Client: Which surface of the target, the divalent-cation tolerance protein CutA from Pseudomonadota, does this nanobody cover?

Target sequence: MESILIVTNLPDRERAMALAHRLIEERLAACVNVMADCTSVYHWQGKSETASEVPVLIKTLAQHYVRLEQLILSMHPYELPEIIAVPVTNGLPAYLRWIADETLVSDKK

Starting nanobody: EVQLVESGGGVVQPGRSLRLSCAASGFTFSDYFMHWVRQAPGKGLEWIGNINPYGKTDYNPSLKSLVTISRDDSTNTLYLQMNSLRAEDTAIYYCARGNGYDPRPGNIEALASWGKGTLVTVSS

Computed backbone of the complex, before any changes:
């Protein structure tokens, strides 16, 4: 079983917390970190743009990605939200087992 | 060809409610964020809100208590319910389709296709 870290950015803390709670309720994540605000800098239509966002880090298993992406898409206010997954190549064994234990609960009906 | 046709505008008394419709064709309506925007006489464009393919709405905070956006994917129709209308709600109301690639918060800069609008006049 492969652990992944998913990164998405929300426009404010209220929306970030709502997503975090929903991911935990659905057992799609073992832990969600709602971070402090960041400044995002990017190009849009030939211009440099900036925005204040709230990064959200999601610890889960690779097998949950498709369901997790769908949940994020259903709640996210952006038309093109950042949703990227990074493989966890190493970690504390007990912590990695905990991620699996919290997200492989088969009482998800 | 993408077509968006608004309807339901007209003259309405203050304090009344009005429901606008937007008939969509030429694209897979159910795949897109759909938006309502208005322009009062002599003013700039004001974003009202949107609804995503899953039915989640997001509104301009200043209008949130006055409007409700809904969609019917079976009829390719977008709706705007407006309540407790005031004279300052007199405007041309447009529906618009998102372009699916703007990472910014939901506002008007990413709107790709627009209807011609429907006039709402709130007058006693």
């Amino acid at each position: 079983m492969e652990s992944i870290l998913i990164v998405t950015n929300l426009p404010d803390r209220e929306r970030a917390m709502a997503l975090a709670h929903r991911l935990i309720e659905e057992r799609l994540a073992a832990c969600v970190n709602v971070m402090a605000d960041c400044t995002s800098v990017y190009h849009w239509q030939g211009k440099s743009e900036t925005a204040s966002e709230v990064p959200v880090l999601i610890k889960t298993l690779a097998q949950h990605y498709v369901r997790l992406e769908q949940l994020i898409l259903s709640m996210h206010p952006y038309e093109l939200p950042e949703i990227i997954a990074v493989p966890v190549t190493n970690g504390l064994p007990a912590y990695l087992r905990w991620i699996a234990d919290e997200t492989l609960v088969s009482d998800k009906k | 060809e993408v077509q968006l046709v608004e309807s339901g505008g007209g003259v309405v008394q203050p304090g009344r409610s009005l429901r606008l419709s937007c008939a969509a064709s030429g694209f897979t309506f159910s795949d897109y964020f759909m938006h309502w925007v208005r322009q009062a006489p002599g003013k700039g464009l004001e974003w009202i809100g949107n609804i995503n393919p899953y039915g989640k709405t997001d509104y301009n905070p200043s209008l949130k208590s006055l409007v409700t956006i809904s969609r019917d994917d079976s009829t390719n129709t977008l709706y705007l319910q407006m309540n407790s209308l005031r004279a300052e709600d007199t405007a041309i109301y447009y529906c618009a389709r998102g372009n699916g690639y703007d990472p910014r918060p939901g506002n008007i800069e990413a709107l790709a296709s627009w209807g011609k609008g429907t006039l709402v006049t709130v007058s006693s």

Consultant: It covers a helix end and the following loop, target L73 to E79, along with target R15 and the strand aromatics Y42 and W44. All structures and binding outcomes here are computed, not measured. Numbering is sequential along each chain, without an antibody scheme, and residues belong to the binder unless marked as the target's.

Client: The first step makes D to S at position 58 in CDR2 and G to Q at position 106 in CDR3. What happens?

Consultant: Predicted binding is weaker, and the pose becomes uncertain. D58 forms a salt bridge with target R15, which neutral serine cannot do, while G106 has no steady contact. The start remains the running best.

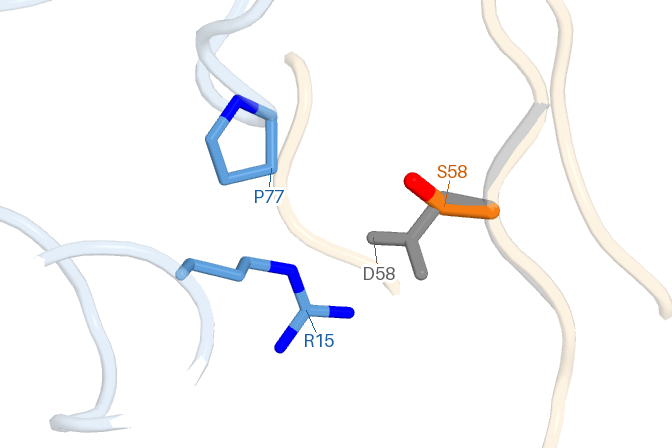
D to S at position 58, overlaid on the earlier pose, with the old side chain gray, the new orange, and target R15 and P77 blue. In every panel, a dashed line is a polar contact in that particular model; the discussion ignores those that don't recur across predictions.

Client: What about N to V at position 50 in CDR2, with Y to I at position 101 in CDR3?

Consultant: That is a poorer predicted binder, with no reliable placement. N50 only grazes target P77, but Y101 rests against target W44, so losing the aromatic ring may matter.

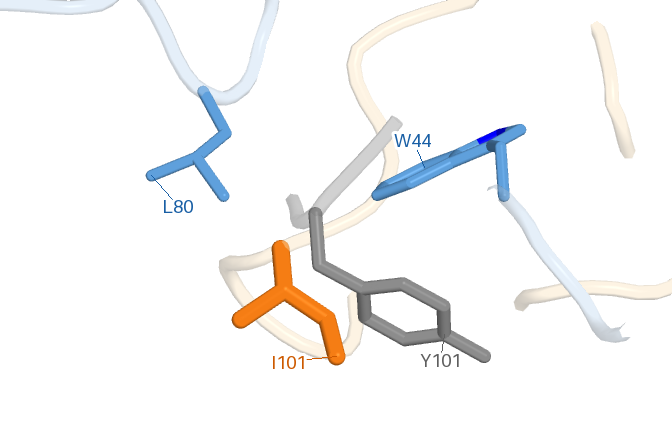
Y to I at position 101, with target W44 and L80.

Client: And P to F at position 103 with R to P at position 104, both in CDR3?

Consultant: A predicted loss. Both original residues lie against target Y42 and W44, and R104 pairs with target E49. The variant has no dependable pose; removing the charge and moving the proline may disturb the loop.

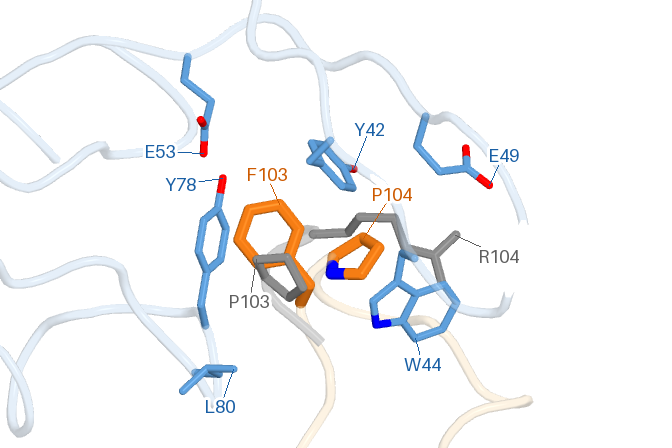
P to F at position 103 and R to P at position 104, with target Y42, W44 and E49.

Client: How does F to L at position 33 in CDR1 fare with D to E at position 58?

Consultant: Predicted binding is weaker, leaving the docking unclear. F33 covers target P77, Y78 and E79, and D58 pairs with target R15. The substitutions preserve hydrophobicity and charge, which suggests that shape or reach also counts.

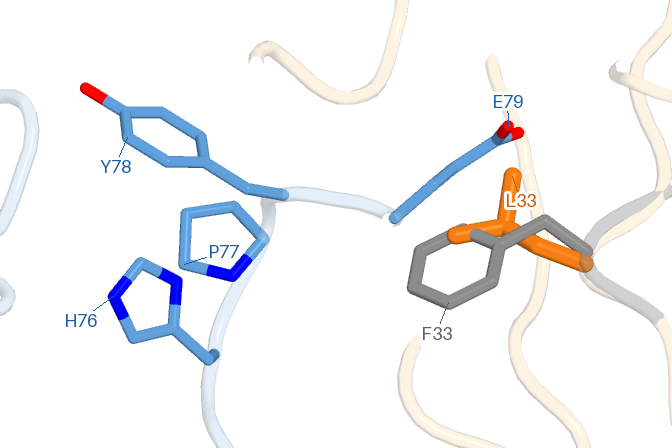
F to L at position 33, overlaid on the earlier pose, with target P77, Y78 and E79.

Client: Next, Y to R at position 54 in CDR2 and D to N at position 102 in CDR3?

Consultant: This is a poorer predicted binder, and its contacts cannot be assigned. Y54 lies on target L73 and S74 and hydrogen-bonds to target Q70, while D102 meets target W44. Flexible, charged arginine may replace the ring poorly.

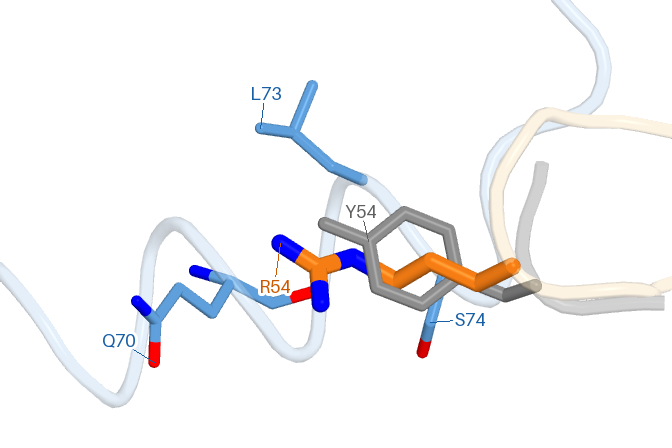
Y to R at position 54, with target Q70, L73 and S74.

Client: What of F to Y at position 33 and G to L at position 106?

Consultant: The pair gives a predicted loss and an unsettled pose. An added hydroxyl may crowd the fit of F33 on target P77 to E79, or leucine may restrict a loop where glycine makes no steady contact.

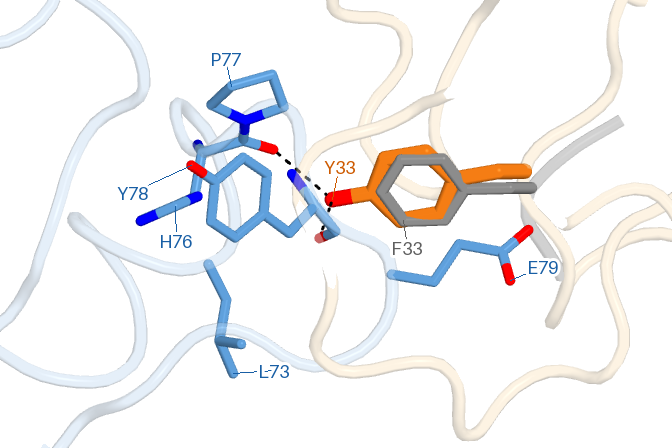
F to Y at position 33, with target P77, Y78 and E79.

Client: And P to K at position 103 with A to G at position 110, both in CDR3?

Consultant: This is a better predicted binder and becomes the running best. Position 103 shifts from target Y42 and W44 to target Y78, where lysine's long carbon chain may suit the ring. Position 110 stays peripheral, and R104 leaves target Y42. Neither substitution can be credited alone.

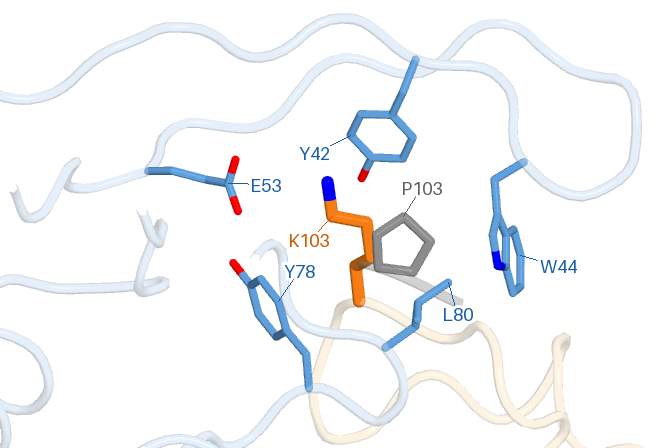
P to K at position 103, with target Y42, W44 and Y78.

Client: From there, D to L at position 102 and K to H at position 103?

Consultant: Predicted binding is about unchanged, so neither is kept. L102 retains the contact with target W44 and the backbone bond to target E79. H103 adds target Y42 and a hydrogen bond to target E53, and H35 bonds to target E79, all without evident benefit.

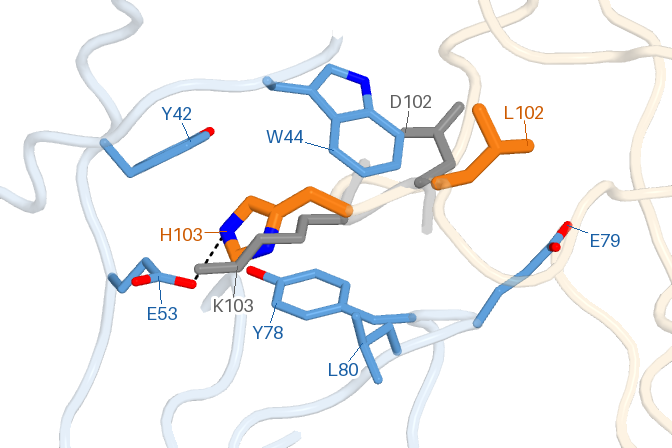
D to L at position 102 and K to H at position 103, with target Y42, W44, E53 and E79.

Client: Suppose D to L at position 102 comes with Y to R at position 54?

Consultant: Then predicted binding is weaker, with no trustworthy pose. Since L102 is tolerated in the previous step, the likelier cause is removing Y54 from target Q70, L73 and S74.

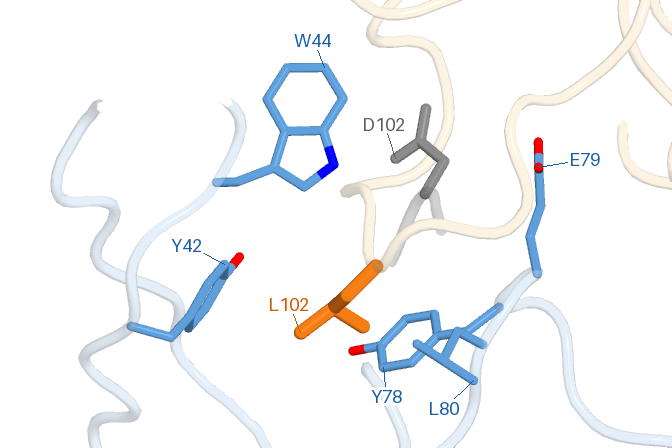
D to L at position 102, with target W44 and E79.

Client: What follows from Y to F at position 101 and R to E at position 104?

Consultant: A predicted loss, and the placement is doubtful. Y101, now against target L80, loses its hydroxyl. R104 forms a salt bridge with target E49, so reversing its charge could bring repulsion.

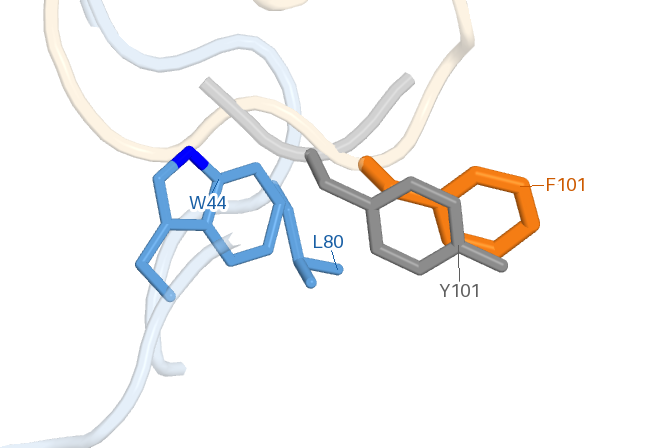
Y to F at position 101, with target W44 and L80.

Client: And N to R at position 52 in CDR2, with G to P at position 110?

Consultant: Predicted binding is much weaker, and no clear pose emerges. N52 hydrogen-bonds to the backbone of target S74, a close fit that arginine may overfill. G110 only brushes target W44 and Q45, but proline could distort CDR3.

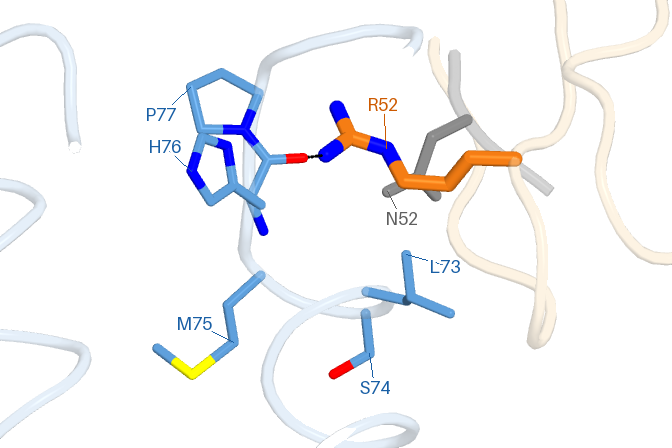
N to R at position 52, with target L73 and S74.

Client: How about N to R at position 99 and N to M at position 107, in CDR3?

Consultant: Predicted binding stays roughly level, and the running best stands. Position 99 loses its backbone bond to target E79, and position 107 its faint touch on target W44. A new backbone bond between D102 and target L80 may compensate.

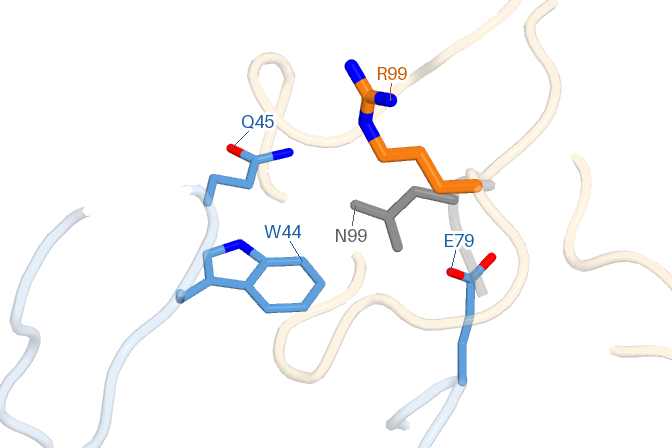
N to R at position 99, with target W44, Q45 and E79.

Client: Then D to Y at position 102 with I to V at position 108, also in CDR3?

Consultant: A predicted gain, and both are carried forward. Y102 keeps the backbone bond to target E79 and the contact with target W44, where a ring may suit better than a carboxylate. Position 108 has no steady contact either way, while K103 gains a salt bridge with target E53. The contributions cannot be separated.

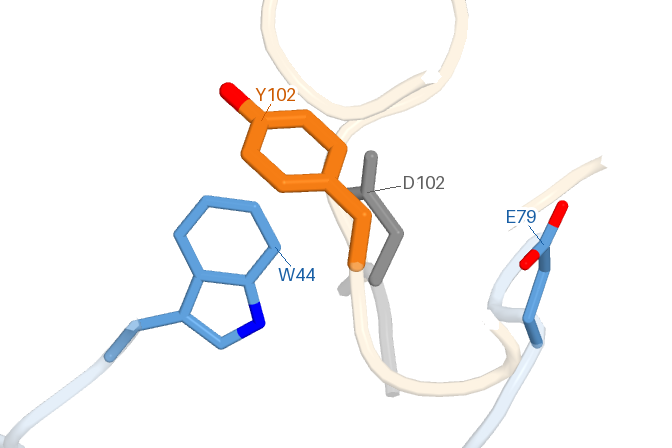
D to Y at position 102, with target W44 and E79.

Client: What do F to N at position 33 and Y to F at position 101 do?

Consultant: They make a far poorer predicted binder that cannot be placed reliably. Phenylalanine keeps the ring that meets target W44 and L80, whereas small, polar asparagine probably cannot replace F33 across target P77 to E79.

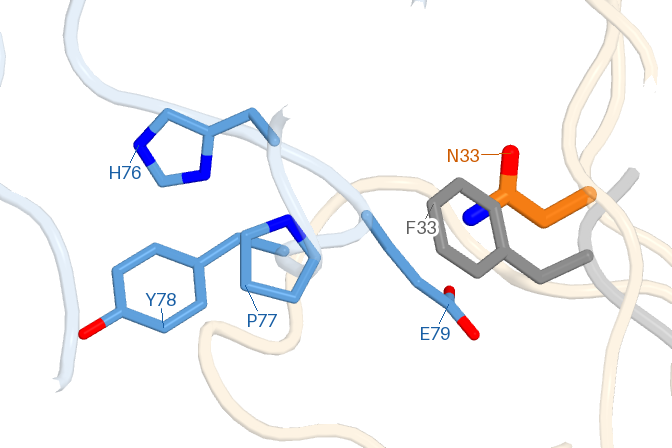
F to N at position 33, with target P77, Y78 and E79.

Client: And F to I at position 29 in CDR1, with K to G at position 56 in CDR2?

Consultant: Predicted binding is much stronger, making this the running best. The local contacts do not explain it: before and after, position 29 has no steady contact and position 56 just skims target S74. Elsewhere, N52 gains a bond to the backbone of target L73, and Y101 leaves target L80, meets target Q45 and bonds through its backbone to target W44. K103 loses target Y42 and E53. Perhaps the loops settle differently.

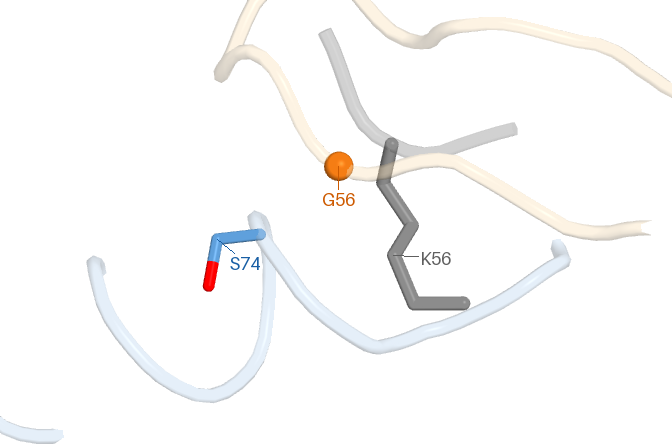
K to G at position 56, with target S74.

Client: What about K to H at position 103 and R to G at position 104?

Consultant: A large predicted loss. Position 103 keeps target Y78 but trades packing against target W44 for a hydrogen bond to target Y42. R104 has no steady contact by now, and G104 only grazes target P77 and Y78. Histidine is tolerated earlier, so glycine loosening the loop is one possible cause.

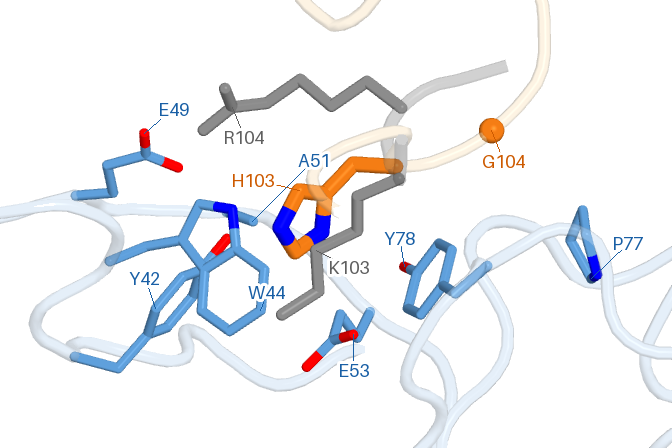
K to H at position 103 and R to G at position 104, with target Y42, W44 and Y78.

Client: And Y to D at position 54 with Y to K at position 59, both in CDR2?

Consultant: Predicted binding is far weaker, with the pose unresolved. Aspartate lacks the broad face Y54 lays on target L73 and S74. Y59 lightly touches target R15, which might repel a lysine.

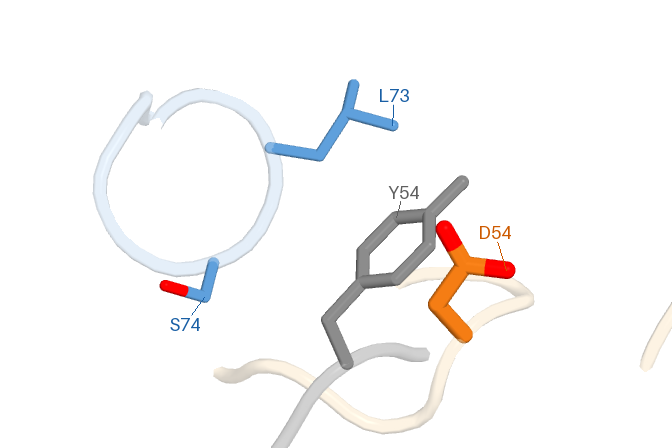
Y to D at position 54, with target L73 and S74.

Client: How do Y to T at position 101 and K to I at position 103 fare?

Consultant: The result is a much poorer predicted binder. T101 still meets target W44 and Q45, but its backbone bond moves from target W44 to E79. Position 103 leaves target W44 and Y78 for E79. N99 and Y102 lose their backbone bonds to target E79, suggesting that these branched side chains shift the loop.

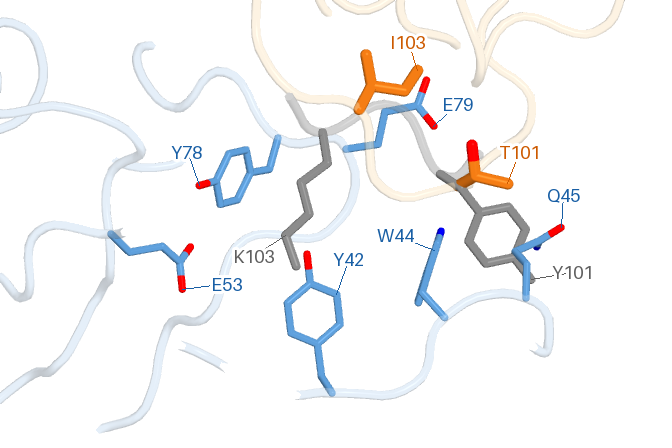
Y to T at position 101 and K to I at position 103, with target W44, Q45, Y78 and E79.

Client: And N to S at position 52 with Y to L at position 101?

Consultant: That brings a large predicted loss and no credible pose. Serine may be too short for the bonds N52 makes to the backbone of target L73 and S74, and leucine may fit target W44 and Q45 less well than tyrosine.

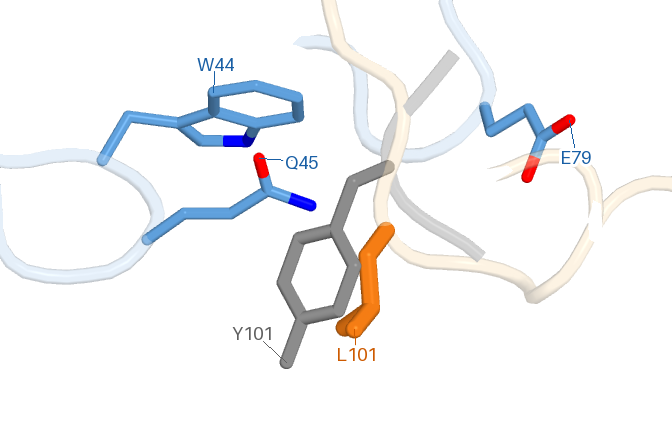
Y to L at position 101, with target W44, Q45 and E79.

Client: Which design comes out best overall?

Consultant: The one combining F to I at position 29, K to G at position 56, D to Y at position 102, P to K at position 103, I to V at position 108 and A to G at position 110. It is a far better predicted binder than the start, with a confidently modelled interface.

Final nanobody: EVQLVESGGGVVQPGRSLRLSCAASGFTISDYFMHWVRQAPGKGLEWIGNINPYGGTDYNPSLKSLVTISRDDSTNTLYLQMNSLRAEDTAIYYCARGNGYYKRPGNVEGLASWGKGTLVTVSS

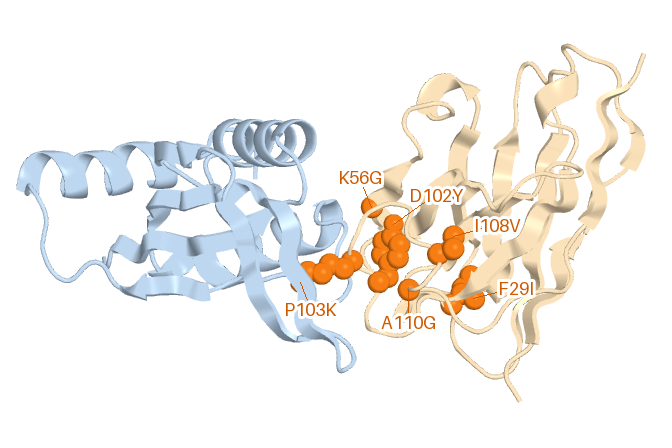
The whole final complex, with the target pale blue, the binder pale orange, and side chains that differ from the start as orange spheres.

Client: So what does this target want from a binder?

Consultant: The predictions favor phenylalanine at 33 over target P77 to E79, tyrosine at 54 and a hydrogen-bonding asparagine at 52 against target L73 and S74, and aspartate at 58 opposite target R15. In CDR3, they favor backbone bonds from positions 99, 100 and 102 to target E79, with tyrosine at 101 on target W44 and Q45. Tyrosine suits 102, lysine at 103 lies along target W44 and Y78, and P105 rests on target P11, R15 and P77. I29 and G56 are favored together, despite little direct contact.

Because the substitutions come in pairs, each single-position preference is an inference. With that caution, the predictions argue against replacing the rings at 33, 54 or 101, putting charge at 54, changing the reach of 52 or 58, or swapping R104 for proline, glutamate or glycine.